The target is ferrous iron transport protein A from Actinomycetes, and the sequence used may be just one domain of it.

Target sequence: MVVLRDCPPGADMTLRAVVAGGRERLRLVELGFVPGARIRVVGRHGASGLVVAVEDTRVALNARTGAALVVEPRP

Starting binder, a 120-residue nanobody: QVQLQESGGGLVQAGGSLRLSCAASGSDDRIVESGWYRQAPGKQRELLASIDNYGNIKYADSVKDRFTISRDNAKNTVYLQINSLKPEDTAVYYCNSILEDEFGISVEYWGQGTQVTVSS

Co-folded model of the target and the binder:
Amino acid sequence: MVVLRDCPPGADMTLRAVVAGGRERLRLVELGFVPGARIRVVGRHGASGLVVAVEDTRVALNARTGAALVVEPRP
Amino acid sequence: QVQLQESGGGLVQAGGSLRLSCAASGSDDRIVESGWYRQAPGKQRELLASIDNYGNIKYADSVKDRFTISRDNAKNTVYLQINSLKPEDTAVYYCNSILEDEFGISVEYWGQGTQVTVSS
């Protein structure tokens, strides 16, 4: 398992854990970042962040938030 | 829940003008960029104009002399003034906006679209 921040553009991943608490965790869950969700890495955002697709929604994450999302490759 | 609602479309004769509006509701998150797109039947969605919160504005070459994007932050609304309309401008017009929350997470939202039909 790796963190989403480190995945290359084009990666197709399954979310396994959200390592965040409080209101930030709730916000991520609200956006569809729940265990089992499919996440596709669309590209990079800024110096060290990334753009991902969760369902049909594009979301830009900074590096810290991308490191809080534990993922693995889809079968 | 964030909602974007386009309005101002309709039927207009060639040479006419319309003012399209896109109002954002359901969030206090900051709009950091907005854009207008259009899609004619059987064609790909085309970016027409964008505006960010630094005042940077971009236009597609096909519309840069006829279309003007603007925004009113107090109303959370983005506008597209579309002048000198041609039948080729007939399409569904969509707005989008990118909103940033307190955690620095940015989310792209799309409206449902408004039809613009230009008769000759």
């Amino acid at each position: 398992m790796v963190v989403l921040r480190d995945c290359p553009p084009g990666a197709d991943m399954t979310l396994r854990a959200v390592v965040a608490g409080g209101r930030e965790r709730l916000r991520l869950v609200e956006l569809g970042f729940v265990p089992g969700a499919r996440i596709r890495v669309v590209g990079r955002h800024g110096a060290s962040g990334l753009v991902v697709a969760v369902e049909d929604t594009r979301v830009a994450l900074n590096a810290r938030t991308g490191a809080a999302l534990v993922v693995e490759p889809r079968p | 829940q964030v909602q974007l609602q386009e309005s101002g479309g309709g039927l207009v004769q060639a040479g006419g003008s319309l003012r399209l509006s896109c109002a954002a509701s359901g969030s206090d998150d900051r709009i950091v960029e907005s854009g207008w797109y259009r899609q004619a039947p059987g064609k790909q969605r085309e970016l027409l104009a964008s505006i960010d919160n630094y005042g940077n504005i971009k236009y597609a070459d096909s519309v840069k002399d006829r279309f003007t994007i603007s925004r009113d932050n107090a109303k959370n609304t983005v506008y597209l003034q579309i002048n000198s309309l041609k039948p080729e401008d007939t399409a569904v017009y969509y707005c989008n906006s990118i909103l940033e929350d307190e955690f620095g997470i940015s989310v792209e939202y799309w409206g449902q679209g408004t039809q613009v039909t230009v008769s000759s």

Numbering runs sequentially along each chain and follows no antibody scheme. Structures and outcomes alike come from computation, and nothing here is measured in an assay.

The site on the target combines a helical surface (Arg23, Glu24, Arg27, Leu28, Leu31, Thr65) with strand residues (His45, Thr57 to Leu61) and the loop residue Asn62. The nanobody meets it mainly through CDR3, with one contact from CDR1. Every change is in the binder and is made on the baseline, the best design so far.

## Variant 1

The changes are Asp29Gln + Asp101Asn + Phe103Met + Ile105Asn. Both aspartates form salt bridges with target Arg27, Phe103 rests against target Arg23, Glu24 and Arg27, and Ile105 against target Leu28 and Leu61.

Scoring places this variant far below the baseline in predicted binding, with no reliable pose. Losing two negative charges, an aromatic ring and a hydrophobic contact offers several plausible causes, which cannot be separated here.

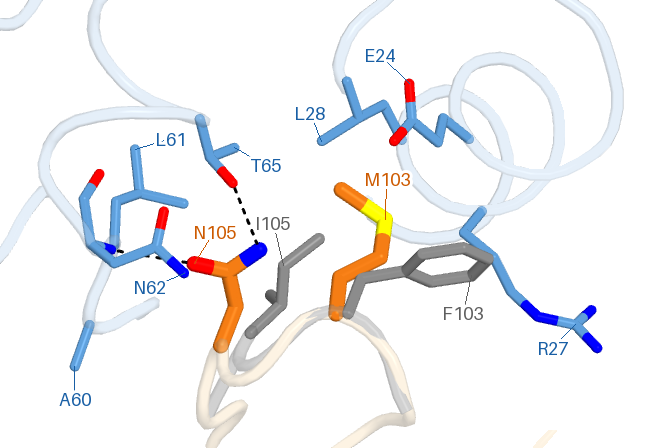
Ile105Asn and Phe103Met near target Glu24, Arg27, Leu28 and Leu61, with old side chains gray, new ones orange and target residues blue. In every panel, a dashed line is a polar contact in that particular model; the text counts only contacts that most of the models share.

## Variant 2

Val107Glu replaces a CDR3 side chain that sits against target Leu31 and Val59.

All told, the variant is expected to bind far more weakly, and the model cannot place it with confidence. A carboxylate probably pays heavily for giving up water between two nonpolar side chains.

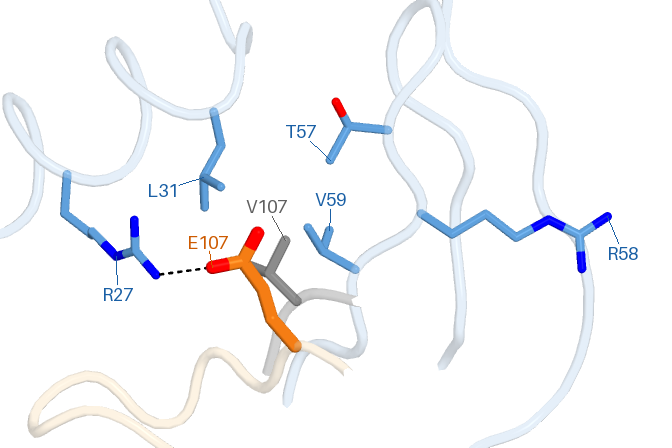
Val107Glu beside target Leu31 and Val59.

## Variant 3

Phe103Gln replaces the ring lying across target Arg23, Glu24 and Arg27.

From what the model says, this likely diminishes binding greatly, and no trustworthy pose emerges. Although these target residues are charged, their carbon stems provide a nonpolar surface, which a broad ring presumably covers better than a flexible amide does.

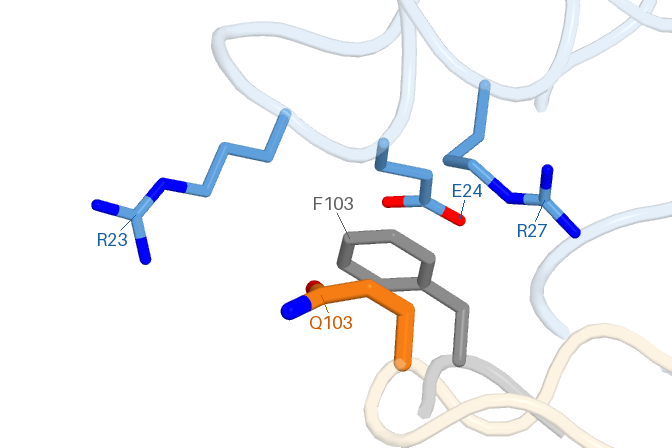
Phe103Gln with target Arg23, Glu24 and Arg27.

## Variant 4

Ile105Met + Ser106Leu + Glu108Thr + Tyr109Gln alters the later part of CDR3. Ile105 contacts target Leu28 and Leu61, Ser106 and Glu108 pair backbone to backbone with target Ala60 and Arg58, and Tyr109 grazes target Arg27.

Predicted affinity declines steeply from the baseline, and the binder shifts. Met105 now meets target Leu31 and Leu61. Leu106 keeps its backbone bond and lies against target His45 and Ala60 to Asn62, while Thr108 hydrogen-bonds to His45 and Gln109 has no lasting contact. Binder Glu33 and Ile98 also reach the target around His45 to Ala47.

These gains apparently cannot offset the loss of both salt bridges to target Arg27, the backbone bond to Arg58, and binder Val107's contact with Leu31.

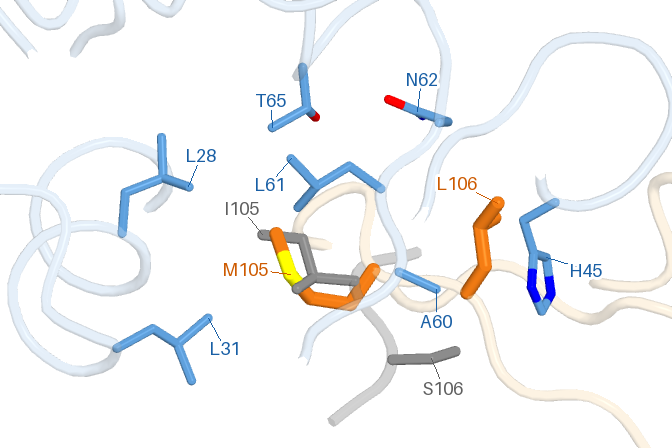
Ile105Met and Ser106Leu among target Leu28, Leu31, His45, Ala60 and Leu61.

## Variant 5

Next is Phe103Leu + Gly104Pro + Val107Asn + Glu108Ile. Phe103 covers the target's Arg23 to Arg27 patch, Gly104 brushes target Ala60, Val107 contacts target Leu31 and Val59, and Glu108 makes the backbone bond to target Arg58.

Per the model, the set probably lowers affinity sharply, leaving the pose uncertain. A polar residue at 107 echoes variant 2, though proline could also force the loop out of shape.

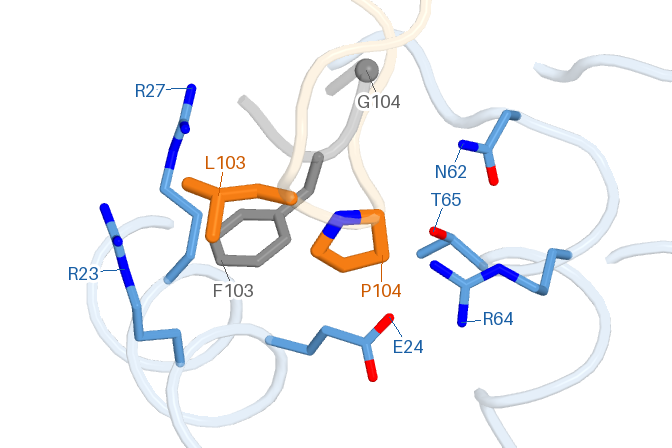
Phe103Leu and Gly104Pro near target Arg23, Glu24, Arg27 and Asn62.

## Variant 6

Ser106Gln lengthens a residue whose backbone hydrogen-bonds to that of target Ala60.

Its predicted binding places it above the baseline. The Ala60 bond persists, as expected of a contact made by the main chain, and binder Phe103 gains a backbone hydrogen bond to target Arg64. Glutamine may suit the strand or settle the loop better, although the contacts do not establish why. Ser106Gln is carried forward.

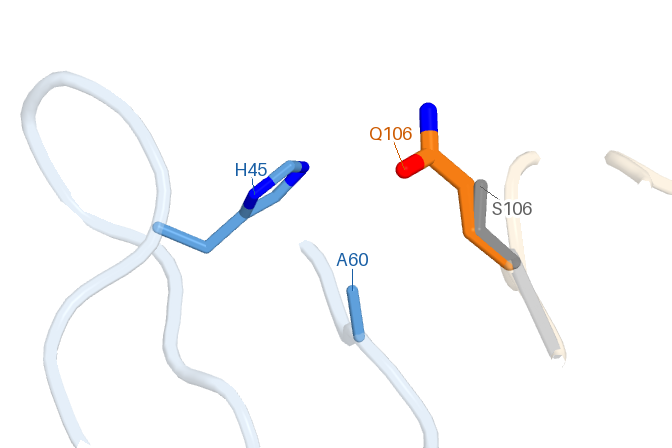
Ser106Gln beside target His45 and Ala60.

## Variant 7

The changes are Asp101Met + Glu102Lys + Phe103Gly + Gln106Arg. Asp101 and Glu102 form salt bridges with target Arg27 and Arg23, Phe103 lies on that same patch and bonds to target Arg64, and Gln106 pairs with target Ala60.

Altogether, the variant is predicted to bind much more weakly, without a dependable pose. Two acids and the ring are gone, and lysine would bring positive charge toward an arginine. Any of these could contribute.

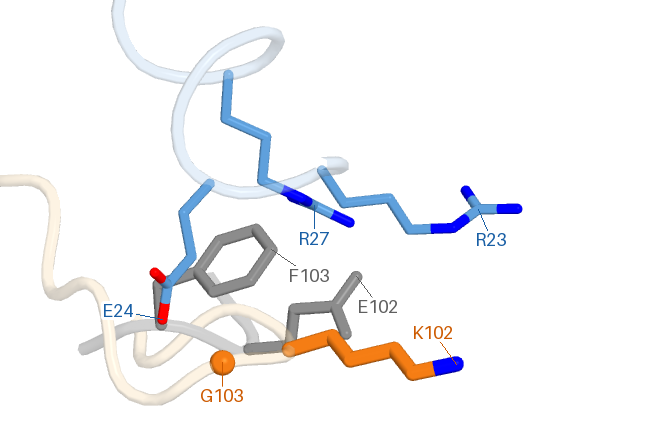
Phe103Gly and Glu102Lys facing target Arg23, Glu24 and Arg27.

## Variant 8

Ile57Thr changes a CDR2 residue with no consistent target contact.

The model suggests it likely has little effect on binding, so the baseline stays. Thr57 also remains clear of the target. Binder Phe103's bond to target Arg64 disappears, which suggests that this bond contributes little.

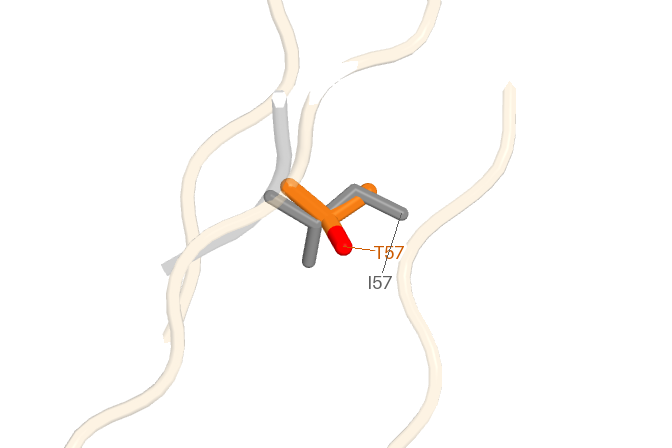
Ile57Thr, with no target residue near enough to draw.

## Variant 9

This variant carries Phe103Leu + Gly104Tyr + Ile105Leu + Tyr109Glu. Phe103 has its helix contacts and Arg64 bond, and Ile105 now sits among target Leu28, Leu61 and Thr65. Gly104 and Tyr109 only skim target Ala60 and Arg27, respectively.

Computed affinity falls far from the baseline, and no convincing complex forms. The leucines preserve hydrophobic character at 103 and 105, so shape may matter too, but the other two changes cloud that reading.

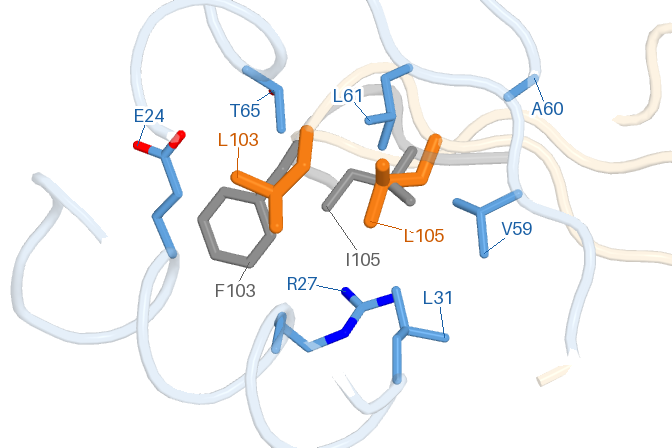
Phe103Leu and Ile105Leu near target Glu24, Arg27, Leu31, Leu61 and Thr65.

## Variant 10

In Arg30Pro + Lys58Asn + Leu99Met + Gln106Arg, the first three residues, one from each CDR, have no regular target contact. Gln106 pairs with target Ala60.

Per the model, the set probably leaves affinity about where it is, and it is not kept. The first three positions stay off the target, and Arg106 retains the backbone bond. The binder Asp29 bridge to target Arg27 and the Phe103 bond to target Arg64 both drop out, so neither seems essential. Arg106 is tolerated here, making it an unlikely sole cause of the drop in variant 7.

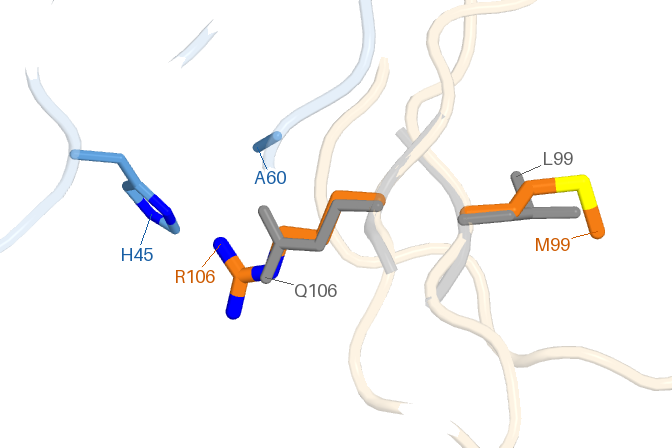
Gln106Arg and Leu99Met, with target His45 and Ala60.

## Variant 11

The changes are Val32Ile + Glu33Asn + Asp52Asn + Gly104Tyr. Val32 and Glu33 in CDR1 and Asp52 in CDR2 make no sustained target contact, while Gly104 brushes target Ala60.

Scoring puts this variant above the baseline in predicted binding. Tyr104 lightly touches target Ala60 and Asn62, the other three remain out of contact, and binder Phe103 loses its Arg64 bond. These contacts do not explain the gain. Replacing glycine might steady the loop, or removing two acids might help indirectly, but no single change can be credited. All four are carried forward.

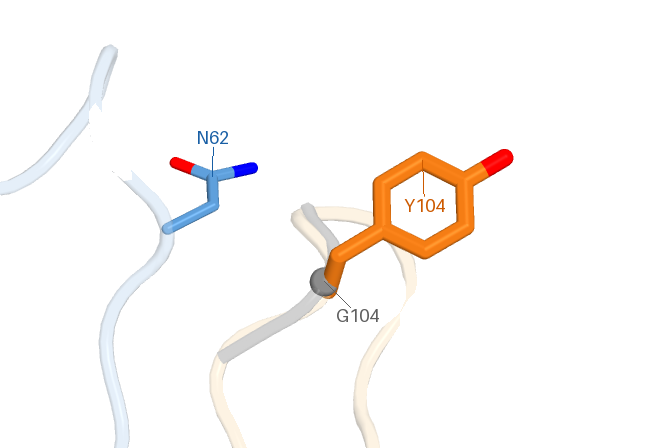
Gly104Tyr next to target Asn62.

## Variant 12

Asp101Val replaces one of the acids in a salt bridge with target Arg27.

On balance, the variant is expected to bind more weakly. Val101 only grazes Arg27, and binder Asp29 loses its bridge as well. Since losing the Asp29 bridge is tolerated in variant 10, Asp101 looks like the more important partner for this arginine.

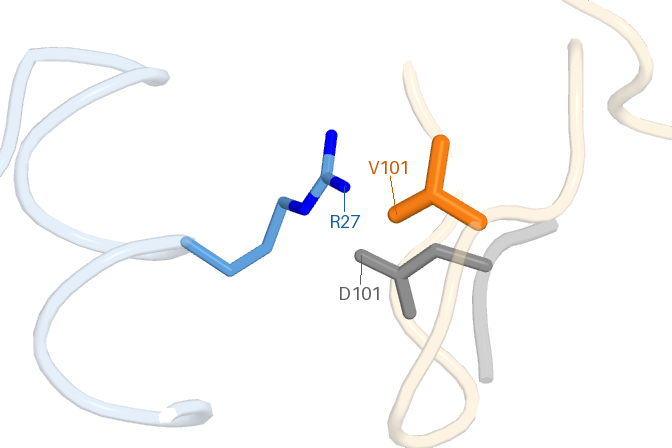
Asp101Val opposite target Arg27.

## Variant 13

Next is Glu102Asp + Phe103Leu + Tyr104Gln + Glu108Asp. Glu102 bridges to target Arg23, Phe103 covers the neighboring helix surface, Tyr104 skims target Ala60 and Asn62, and Glu108 pairs with target Arg58.

From the model's account, this likely diminishes binding. Yet Asp102 keeps the bridge, Leu103 meets the same target residues, Gln104 hydrogen-bonds to Asn62, and Asp108 adds packing to its Arg58 bond. The cost may lie elsewhere: binder Ile105 loses target Leu28, and Gln106 loses a hydrogen bond to target His45 that the current baseline has. Smaller side chains may seat the loop less snugly.

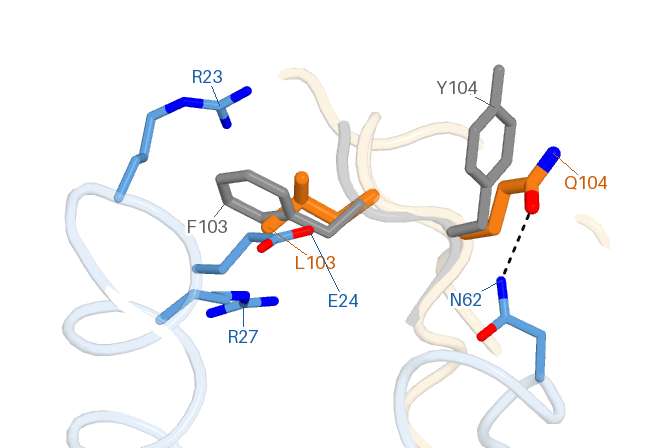
Phe103Leu and Tyr104Gln with target Arg23, Glu24, Arg27 and Asn62.

## Variant 14

The changes are Glu102Ser + Phe103Leu + Tyr104Phe + Tyr109Phe. Glu102 and Phe103 hold the target's Arg23 to Arg27 patch. Tyr104 lightly meets target Ala60 and Asn62, and Tyr109 target Arg27 and Leu31.

Predicted affinity declines from the baseline. Ser102 and Phe109 make no stable contact, Phe104 brushes only Ala60, and Leu103 keeps its partners. The missing Arg23 salt bridge is a likely contributor, though Phe103Leu is shared with variant 13 and may also carry a cost.

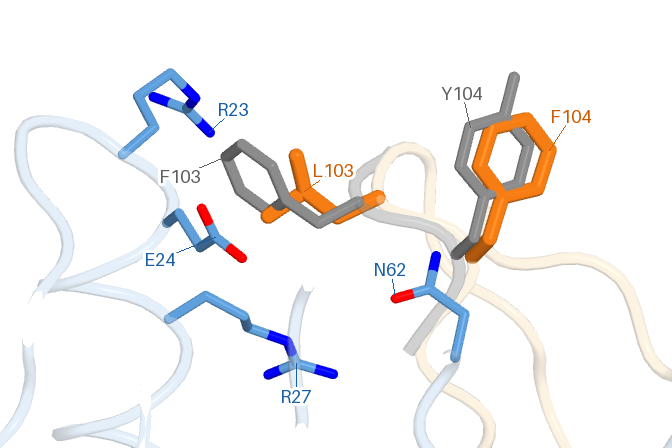
Phe103Leu and Tyr104Phe near target Arg23, Glu24, Arg27 and Asn62.

## Variant 15

Tyr104His swaps a ring that makes only glancing contact with target Ala60 and Asn62.

According to the model, this probably does not alter affinity appreciably, and Tyr104 stays. Histidine makes the same light contacts, so nothing unique to tyrosine appears necessary here.

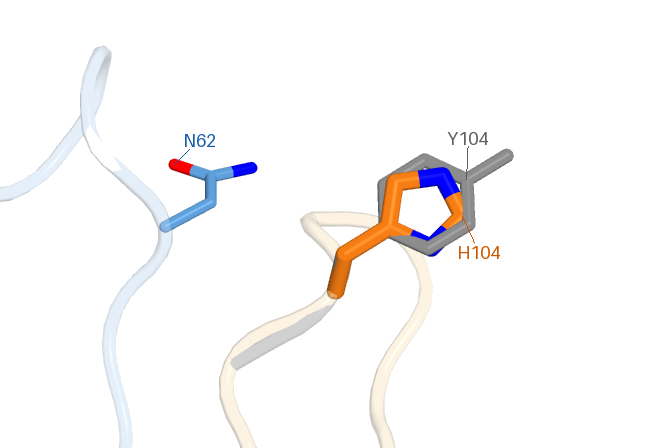
Tyr104His beside target Asn62.

## Variant 16

This variant is Asp101Trp + Phe103His + Val107Ala + Glu108Gln. Asp101 bridges to target Arg27, Phe103 lies on the helix, Val107 contacts target Leu31 and Val59, and Glu108 pairs with target Arg58.

Computed binding ranks far below the baseline, with no credible pose. Three positions already sensitive to single changes are altered together, probably costing a salt bridge and nonpolar packing at once.

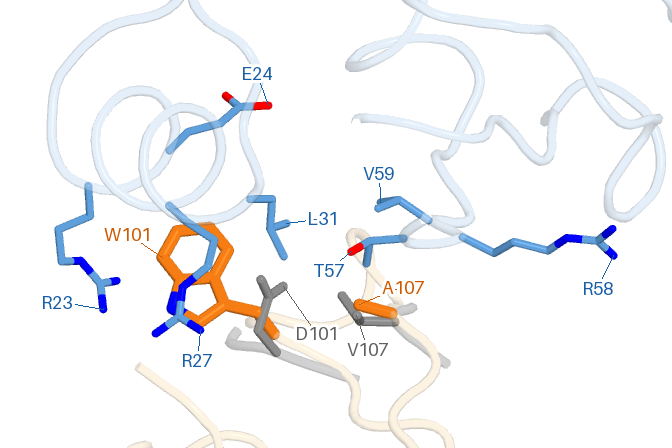
Val107Ala and Asp101Trp near target Arg27, Leu31 and Val59.

## Variant 17

Ile105Pro replaces a side chain that now nestles among target Leu28, Leu31, Leu61 and Thr65.

All told, the variant is predicted to bind far more weakly, and its placement is uncertain. Proline offers less reach into this pocket and constrains the backbone just before binder Gln106 pairs with the target strand. Either effect could explain the loss.

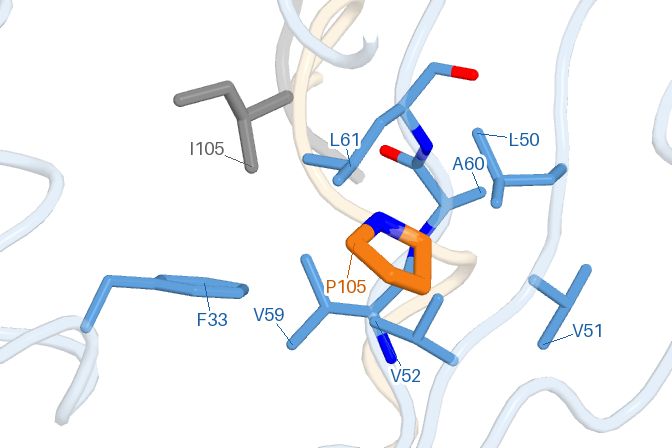
Ile105Pro laid onto the earlier design's pose, near target Phe33, Val52, Val59 and Leu61.

## The resulting design

The best design is variant 11, which carries Val32Ile + Glu33Asn + Asp52Asn + Gly104Tyr + Ser106Gln. It is predicted to bind far better than the start, with a confidently modelled interface.

Final sequence: QVQLQESGGGLVQAGGSLRLSCAASGSDDRIINSGWYRQAPGKQRELLASINNYGNIKYADSVKDRFTISRDNAKNTVYLQINSLKPEDTAVYYCNSILEDEFYIQVEYWGQGTQVTVSS

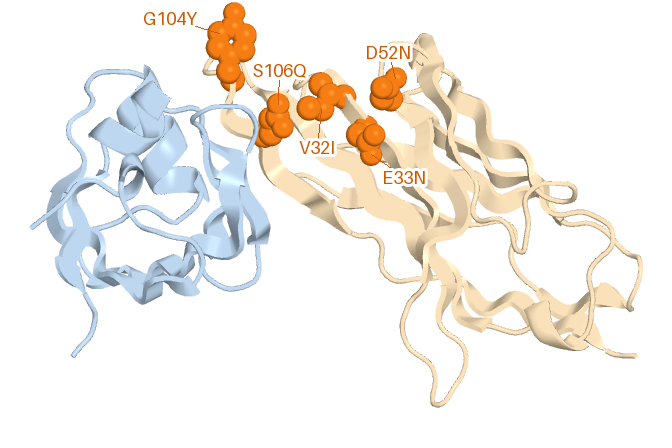
The final complex, with the target pale blue, the binder pale orange and side chains that differ from the start as orange spheres.

## What this target wants

The predictions favor a CDR3 that combines charge pairing, nonpolar packing and backbone bonds. Binder Asp101 and Glu102 supply acids for target Arg27 and Arg23, with Asp29 as a more dispensable helper. Phe103 covers the stems of those arginines and Glu24. Every replacement there accompanies weaker predicted binding, although only glutamine is tested alone. Branched hydrophobic side chains suit the nonpolar patch: Ile105 against target Leu28, Leu31, Leu61 and Thr65, and Val107 against Leu31 and Val59.

Binder positions 106 and 108 pair through their backbones with target Ala60 and Arg58. Glutamine is favored over serine at 106, and in the final model it also hydrogen-bonds to target His45. Position 104 accepts tyrosine or histidine.

The predictions argue against removing the CDR3 acids that face the arginines, placing a polar side chain at 103 or a charge at 107, and putting proline at 105. They also give little reward for new contacts gained at the expense of this core.